# Nanobody mutations at an interface with peptidase M22 glycoprotease

Target, peptidase M22 glycoprotease from Geobacteraceae: MICLCIETAAARVGIALTSDGRLLAESLLDAPGGRQNALLMPELQRLLDQNNLTTSRIDLFACATGPGSFTGVRTGIAATQGLALAAGKPCTAVSTLAMLAMNLPHAAWPVCPMLDARKNEVYTGLYRTDEHATQLTQDCVTAPADFLQRLNGPTIFVGDGALRYQALIRQTMGQNALFAPLSHQLIRPSSGCLLAEAALQNGTAVPPELLLPTYLRLSEAELSRQQKI

Starting nanobody (VHH, 120 residues): QVQLVESGGGLVQAGGSLRLSCAASGFTFGDYDMAWYRQAPGKQRELVAAILYYGSKTYADFVKGRFTISRGNAKNTVYLQMNSLSVEDTAVYYCATAVEGDGGRLRKYWGQGTQVTVSS

The predicted pose of the binder on its target:
């Protein structure tokens, strides 16, 4: 099984190819100013050529569908959907935060991935990691101080939001604030392949036309409002 | 000042058709995805259909084949053509979008909804 993951939600072009779970290629390119669209397809073609592959050989298409930058999320979804439609193959939507949490598999403590969302906010959530990333909270966008008040006990922070608000996190949580090493701060699209293969085995992969950005999904707050009547 | 205004709801007999419209203003319409949601009495709100900014369309399993989403970018309007309606389609239908606000953060906006009632 050959899996492709595209991650463009976090100011970067991330591409990974796996074969039967083995990493064939992984590329991370900075894309400041929303240049993911210009960089994505040339880099994908380069990786495919170096591995003697074409898109017709890909069996599963994984995509980071959010949270993340508006332009970046849209670029990744459009590319993934187009490639998967042309190949006639399934897709898996993967949380950007779940992929980042997988930088720390089998962590001794919950992992809190944080991405900078500007305006003193972060995209964040709490995860338990083993060979997979299991949500302990829903992914949200919030002021970091507000989210930190919900945490109890040691927590491992990772991501550019965690780096930006490191002083606040240390001040708020004291010795409970643990930080991933600097070498573990970038989202790995290979983790997207891992999560997508698990989703395929569990029957939650979708046809390409059902690949949606996270911002079109109903949040838990929106669903709870429906129930108050 | 993002505004979404639905219209075209009403009473229709089972097997009939309705066309919903959502007039959008306050943002660059052609740059954003548009969606229709519905909420039946006693049920959770659910996605019906979405149309992405580049024209790709998505439908919930329960409505695929009977409904068609489309957009008229010149009119800043998204449509939902609903055919072969059944009683189970009775709900308030909402237009929605997510628009990038000040500081680059996406915010979700909802219309006030339009009632669709399908009689047997």
């Amino acid at each position: 099984m050959i899996c492709l993951c595209i991650e463009t939600a976090a100011a970067r072009v991330g591409i990974a190819l796996t074969s039967d779970g083995r990493l064939l290629a992984e590329s991370l390119l900075d894309a400041p100013g929303g240049r993911q669209n210009a960089l994505l397809m040339p880099e994908l073609q380069r990786l495919l050529d170096q591995n003697n592959l074409t898109t017709s050989r890909i069996d599963l298409f994984a995509c980071a569908t959010g949270p993340g930058s508006f332009t970046g999320v849209r670029t990744g979804i459009a590319a993934t959907q187009g490639l998967a439609l042309a190949a006639g193959k399934p897709c898996t939507a993967v949380s950007t935060l779940a992929m980042l949490a997988m930088n720390l598999p089998h962590a001794a403590w919950p992992v809190c991935p944080m991405l900078d969302a500007r305006k003193n906010e972060v995209y964040t959530g709490l995860y338990r990691t083993d060979e997979h990333a299991t949500q302990l909270t829903q992914d949200c966008v919030t002021a970091p101080a507000d989210f930190l008040q919900r945490l109890n006990g040691p927590t491992i922070f990772v991501g550019d939001g965690a780096l930006r608000y490191q002083a606040l996190i240390r001040q708020t949580m004291g010795q409970n604030a643990l930080f991933a090493p600097l070498s573990h701060q970038l989202i790995r699209p290979s983790s997207g392949c891992l999560l997508a293969e698990a989703a395929l085995q569990n029957g939650t992969a979708v046809p390409p036309e059902l690949l949606l950005p996270t911002y079109l999904r109903l949040s838990e707050a929106e669903l709870s409002r429906q129930q108050k009547i | 000042q993002v505004q979404l205004v639905e219209s075209g709801g009403g009473l229709v007999q089972a097997g009939g058709s309705l066309r919903l419209s959502c007039a959008a203003s306050g943002f660059t319409f052609g740059d954003y995805d548009m969606a229709w949601y519905r909420q039946a009495p006693g049920k959770q709100r659910e996605l019906v259909a979405a149309i992405l900014y580049y024209g790709s369309k998505t439908y919930a399993d329960f409505v695929k084949g009977r409904f068609t989403i489309s957009r008229g970018n010149a009119k800043n309007t998204v449509y939902l053509q609903m055919n072969s309606l059944s009683v189970e389609d009775t709900a308030v239908y909402y237009c929605a979008t997510a628009v990038e606000g000040d500081g680059g953060r996406l915010r979700k906006y909802w219309g006030q909804g339009t009632q669709v009632t399908v009689s047997s």

The site on the target includes the helical residues Phe70, Arg74, Ala78 and Gln81, a charged patch from Arg118 to Glu121, and a stretch from Glu209 to Leu223. All three nanobody CDRs and part of the framework contact it. Numbering is sequential along each chain and follows no antibody scheme.

All structures and binding effects described here are computed, not measured. Each mutant is compared with the reference, the best design so far, which is initially the starting nanobody.

## CDR2 and CDR3 contacts

The mutant p.Tyr54Thr + p.Asp102Glu + p.Lys108Pro is predicted to bind worse. In the reference, CDR2 Tyr54 rests against target Ala78 and hydrogen-bonds to Gln81. In CDR3, Asp102 makes a backbone hydrogen bond to target Lys119, while Lys108 pairs with target Glu222 and bonds to the backbone of Tyr215 and Arg217. Proline cannot supply these lysine interactions, but the mutant has no reliable pose, and the loss cannot be assigned to one mutation.

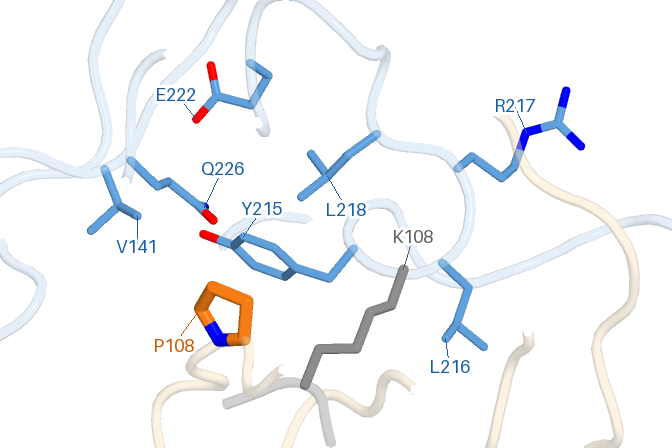
The p.Lys108Pro site near target Tyr215, Arg217 and Glu222, with the old side chain gray, the new one orange and target residues blue. Dashes in these pictures mark polar contacts in a single prediction; the text counts only contacts that most of the models share.

On its own, p.Tyr54Thr also ranks lower. Threonine only grazes target Gln81, losing both the hydrogen bond and the packing against Ala78. It retains a hydroxyl group but probably lacks the reach of the aromatic ring.

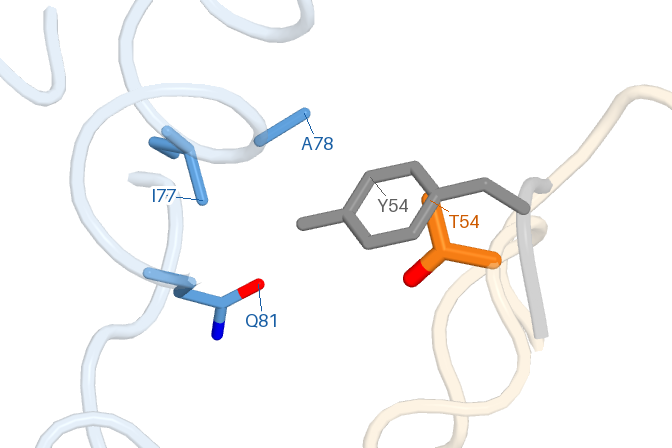
The p.Tyr54Thr site with target Ile77, Ala78 and Gln81.

With p.Tyr54Asp, predicted binding is much weaker. The complex is too uncertain to read new contacts from. A plausible cause is that aspartate removes the ring and places a charge beside nonpolar target Ile77 and Ala78.

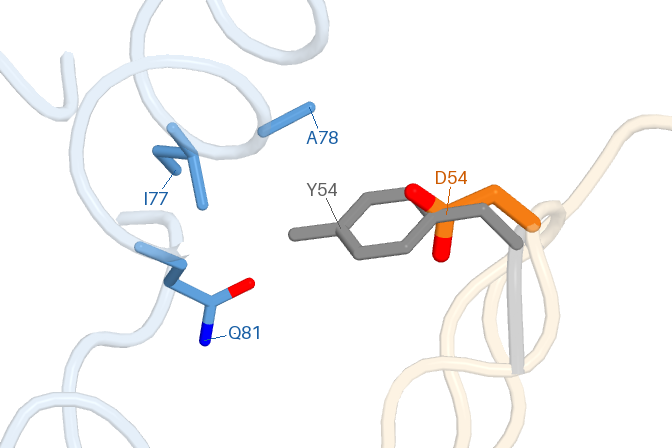
The p.Tyr54Asp site with target Ile77, Ala78 and Gln81.

The CDR3 mutation p.Arg105Trp is expected to reduce affinity greatly. Binder Arg105 forms a salt bridge with target Glu121, which a neutral indole cannot replace. Lost charge or added bulk may be responsible, although no dependable pose is available to distinguish them.

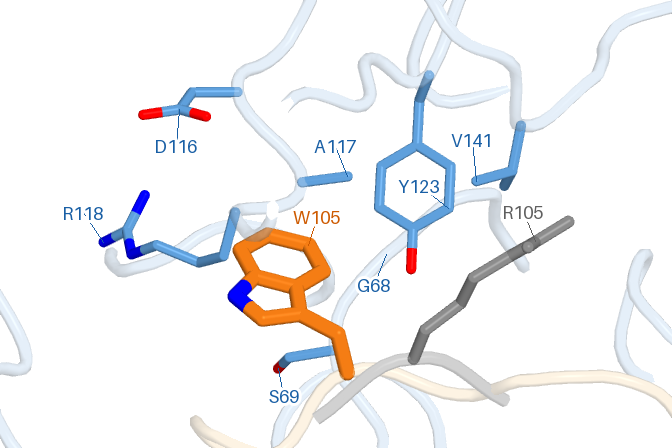
The p.Arg105Trp site with target Arg118, Tyr123 and Val141.

Next door, p.Gly104Glu is predicted to improve binding. Glycine merely brushes target Arg118, whereas glutamate lies against Lys119. An acidic side chain plausibly suits this basic patch and adds contact surface where glycine offers little. This mutant becomes the reference.

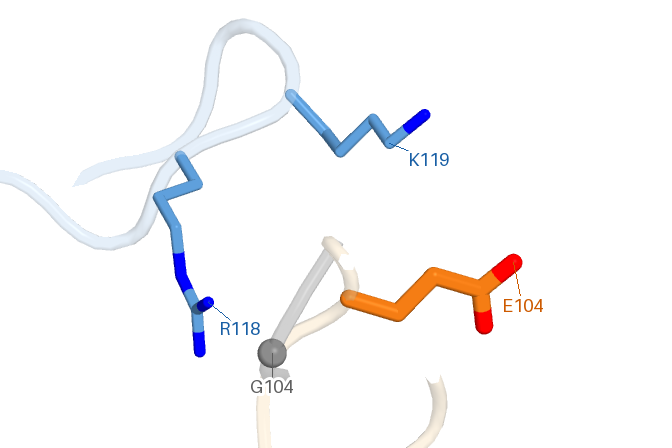
The p.Gly104Glu site with target Arg118 and Lys119.

## CDR2 between target Leu212 and Gln81

Predicted binding is much stronger with p.Thr58Ala. Binder Thr58 hydrogen-bonds to the backbone of target Glu209 and contacts Leu210 and Leu212, whereas alanine keeps only the Leu212 contact. The contacts alone do not explain the gain; a smaller, nonpolar residue may let CDR2 settle more comfortably against this loop. The mutation joins p.Gly104Glu in the reference.

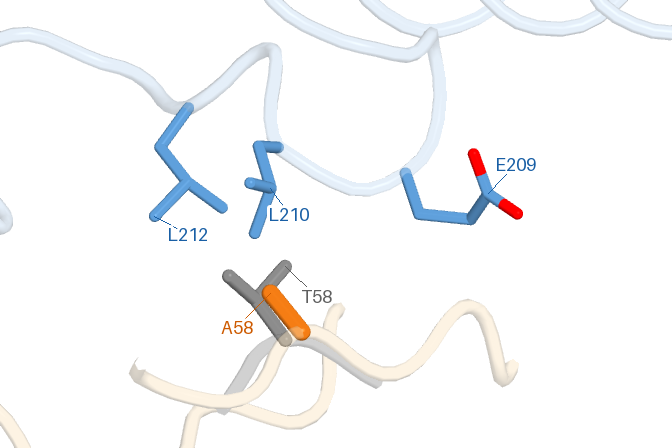
The p.Thr58Ala site with target Glu209, Leu210 and Leu212.

On this background, p.Tyr54Glu ranks far lower. Glutamate scarcely reaches target Gln81, and the tyrosine's packing and hydrogen bond disappear. Binder Ser56 also loses its hydrogen bond to Gln81. New contacts from binder Asp33 to target Tyr215 and from binder Arg45 to target Gln226 do not compensate. Together, the three replacements suggest that this helix surface favors a large aromatic residue.

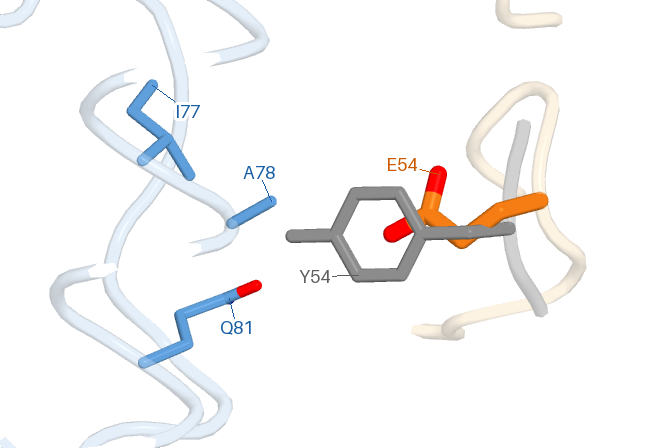
The p.Tyr54Glu site with target Ile77, Ala78 and Gln81.

## The CDR loops around target Phe70 and Tyr215

The combination p.Asp33Arg + p.Ser56Thr + p.Glu100Leu is predicted to impair binding severely. In the reference, CDR1 Asp33 hydrogen-bonds to target Tyr215, CDR2 Ser56 bonds to target Gln81, and CDR3 Glu100 lies against target Phe70. The mutant cannot be placed reliably. Charge reversal at position 33 could be disruptive, but its effect is not isolated.

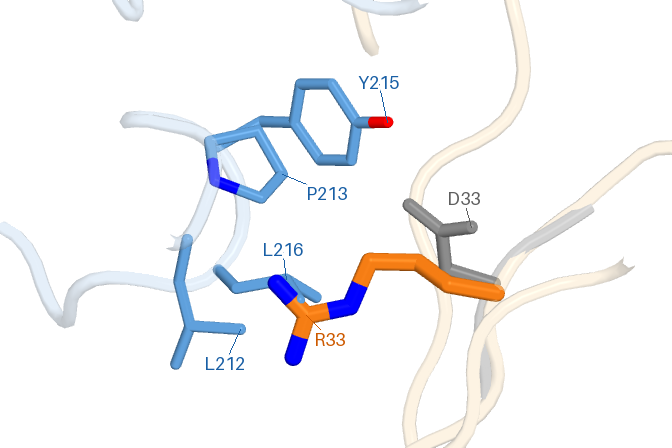
The p.Asp33Arg mutation laid onto the reference pose, with target Leu212, Tyr215 and Leu216.

The mutant p.Ala50Met + p.Tyr53Asp + p.Glu104Gln is predicted to bind far worse. Before mutation, CDR2 Ala50 lightly touches target Leu216, CDR2 Tyr53 leans on target Arg74, and CDR3 Glu104 meets target Lys119. The mutations add bulk, remove a ring and neutralize a charge, respectively. Without a trustworthy pose, any of them could account for the result.

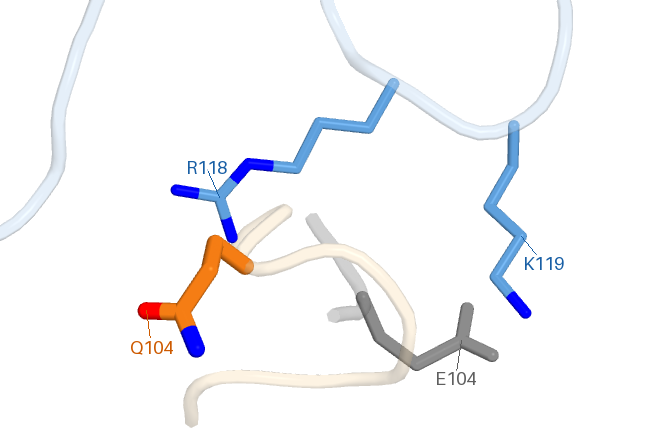
The p.Glu104Gln mutation laid onto the reference pose, with target Arg118 and Lys119.

For p.Ala50Trp + p.Glu100Leu + p.Leu106Phe, predicted binding is much weaker. In the reference, CDR3 Leu106 contacts target Phe70 and Tyr215, with binder Glu100 also on Phe70 and binder Ala50 near target Leu216. Larger rings might crowd this region, although the mutant's placement is uncertain. Both mutants carrying p.Glu100Leu rank far lower, as do both that enlarge Ala50, but neither change is tested alone.

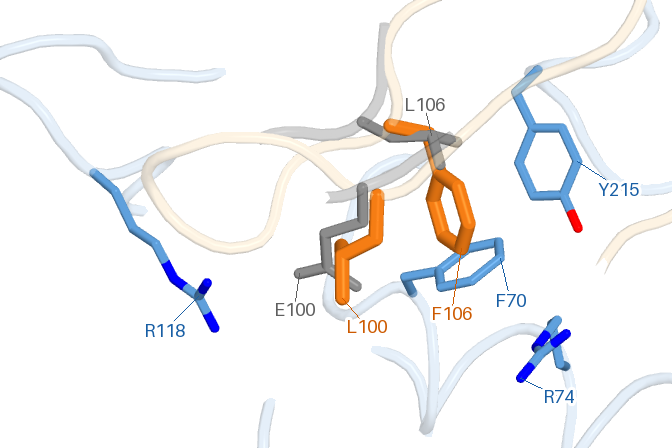
The p.Glu100Leu + p.Leu106Phe mutations laid onto the reference pose, with target Phe70, Arg74, Arg118 and Tyr215.

Predicted binding is essentially unchanged by p.Asp102Glu. On this background, neither acidic residue makes a lasting target contact from this CDR3 position, which is consistent with a neutral exchange. The reference keeps Asp102.

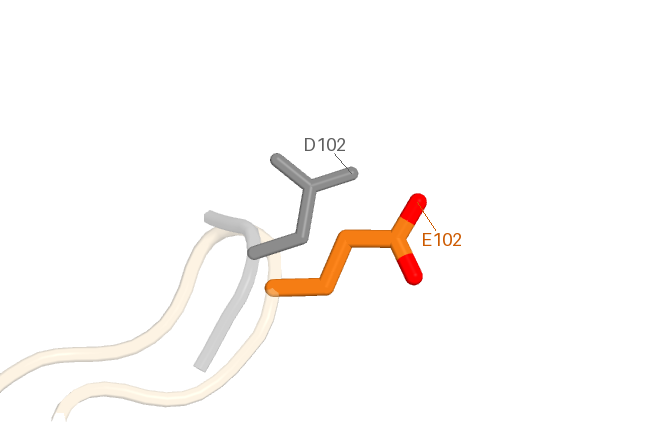
The p.Asp102Glu site, with no target residue close enough to be drawn.

In CDR1, p.Tyr32Ile is expected to reduce affinity sharply. Tyrosine sits against target Phe70, whereas isoleucine makes no persistent target contact. Added packing between binder Asp33 and target Tyr215 does not offset the loss. Hydrophobicity alone appears insufficient here, and the ring's reach and flat surface probably matter.

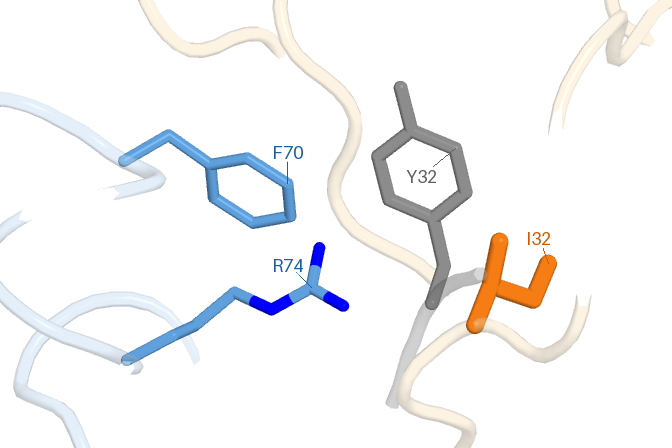
The p.Tyr32Ile site with target Phe70 and Arg74.

## Binder position 56 and the surrounding interface

The combination p.Ser56Ile + p.Leu106Ala + p.Lys108Met is expected to enhance affinity. At binder position 56, the hydrogen bond to target Gln81 gives way to packing against Gln81, Leu85 and Glu209. Binder Ala106 still contacts target Phe70 and Tyr215. Binder Met108 only skims target Tyr215, giving up the lysine's hydrogen bonds and salt bridge.

The nanobody also shifts. Its Glu104 gains a salt bridge with target Arg118 and a backbone-to-backbone hydrogen bond with Phe70. Meanwhile, binder Asp33 loses its hydrogen bond to target Tyr215, and binder Gln44 and Arg105 lose packing against target Leu223 and Glu121, respectively. Broader packing and a reseated CDR3 may outweigh these losses, but no single mutation can take the credit. All three enter the reference.

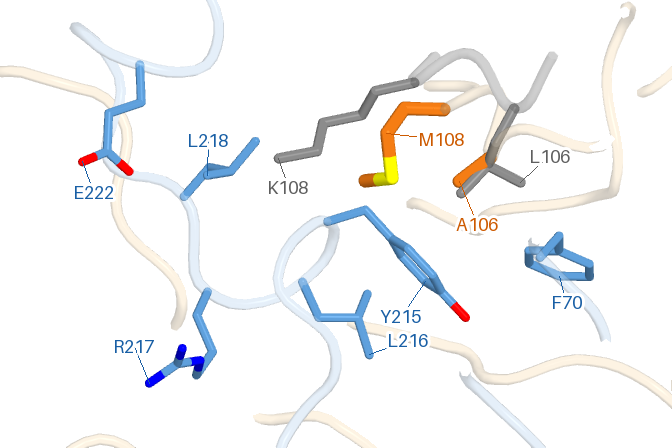
The p.Leu106Ala + p.Lys108Met sites with target Phe70, Tyr215, Arg217 and Glu222.

The mutant p.Asp33Tyr + p.Ile56Gln + p.Glu104Asn ranks far lower. In the reference, binder Asp33 makes only glancing contact with target Arg74, Tyr215 and Leu216. Tyrosine adds bulk there, glutamine puts a polar group where isoleucine meets target Leu85, and asparagine cannot form the salt bridge with target Arg118. No convincing pose emerges, so these remain possible causes.

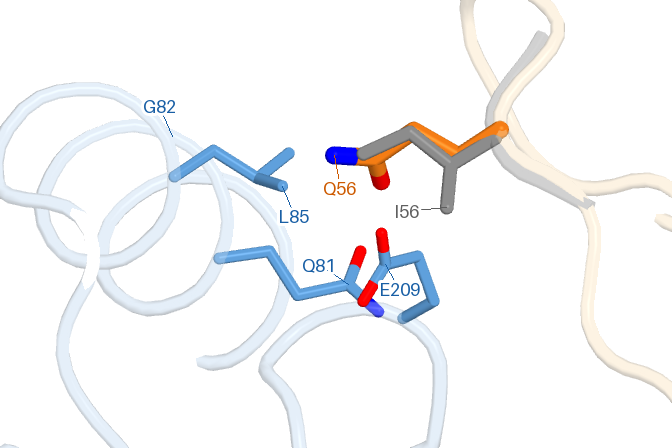
The p.Ile56Gln mutation laid onto the reference pose, with target Gln81, Leu85 and Glu209.

## The whole interface

The best design is p.Ser56Ile + p.Thr58Ala + p.Gly104Glu + p.Leu106Ala + p.Lys108Met. It is predicted to bind far better than the starting nanobody, and its interface is modelled with confidence.

Final sequence: QVQLVESGGGLVQAGGSLRLSCAASGFTFGDYDMAWYRQAPGKQRELVAAILYYGIKAYADFVKGRFTISRGNAKNTVYLQMNSLSVEDTAVYYCATAVEGDGERARMYWGQGTQVTVSS

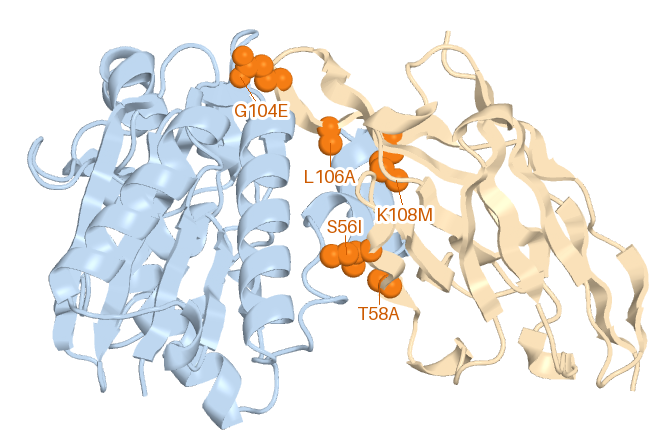
The whole final complex, with the target pale blue, the binder pale orange and side chains that differ from the start as orange spheres.

The predictions favor a binder with aromatic residues at positions 32 and 54, facing target Phe70 and the Ala78/Gln81 surface, respectively. They also favor complementary charges in CDR3, with Glu104 beside target Arg118 and Arg105 paired with target Glu121. At binder position 58, small, nonpolar alanine against target Leu212 is preferred to threonine, despite a lost hydrogen bond. Binder Ile56, Ala106 and Met108 are supported only as a set.

The predictions disfavor threonine and especially acidic residues at binder position 54, isoleucine at 32 and tryptophan at 105. Bulky residues at 33 or 50 and leucine at 100 also warrant caution, although that evidence comes only from combined mutations.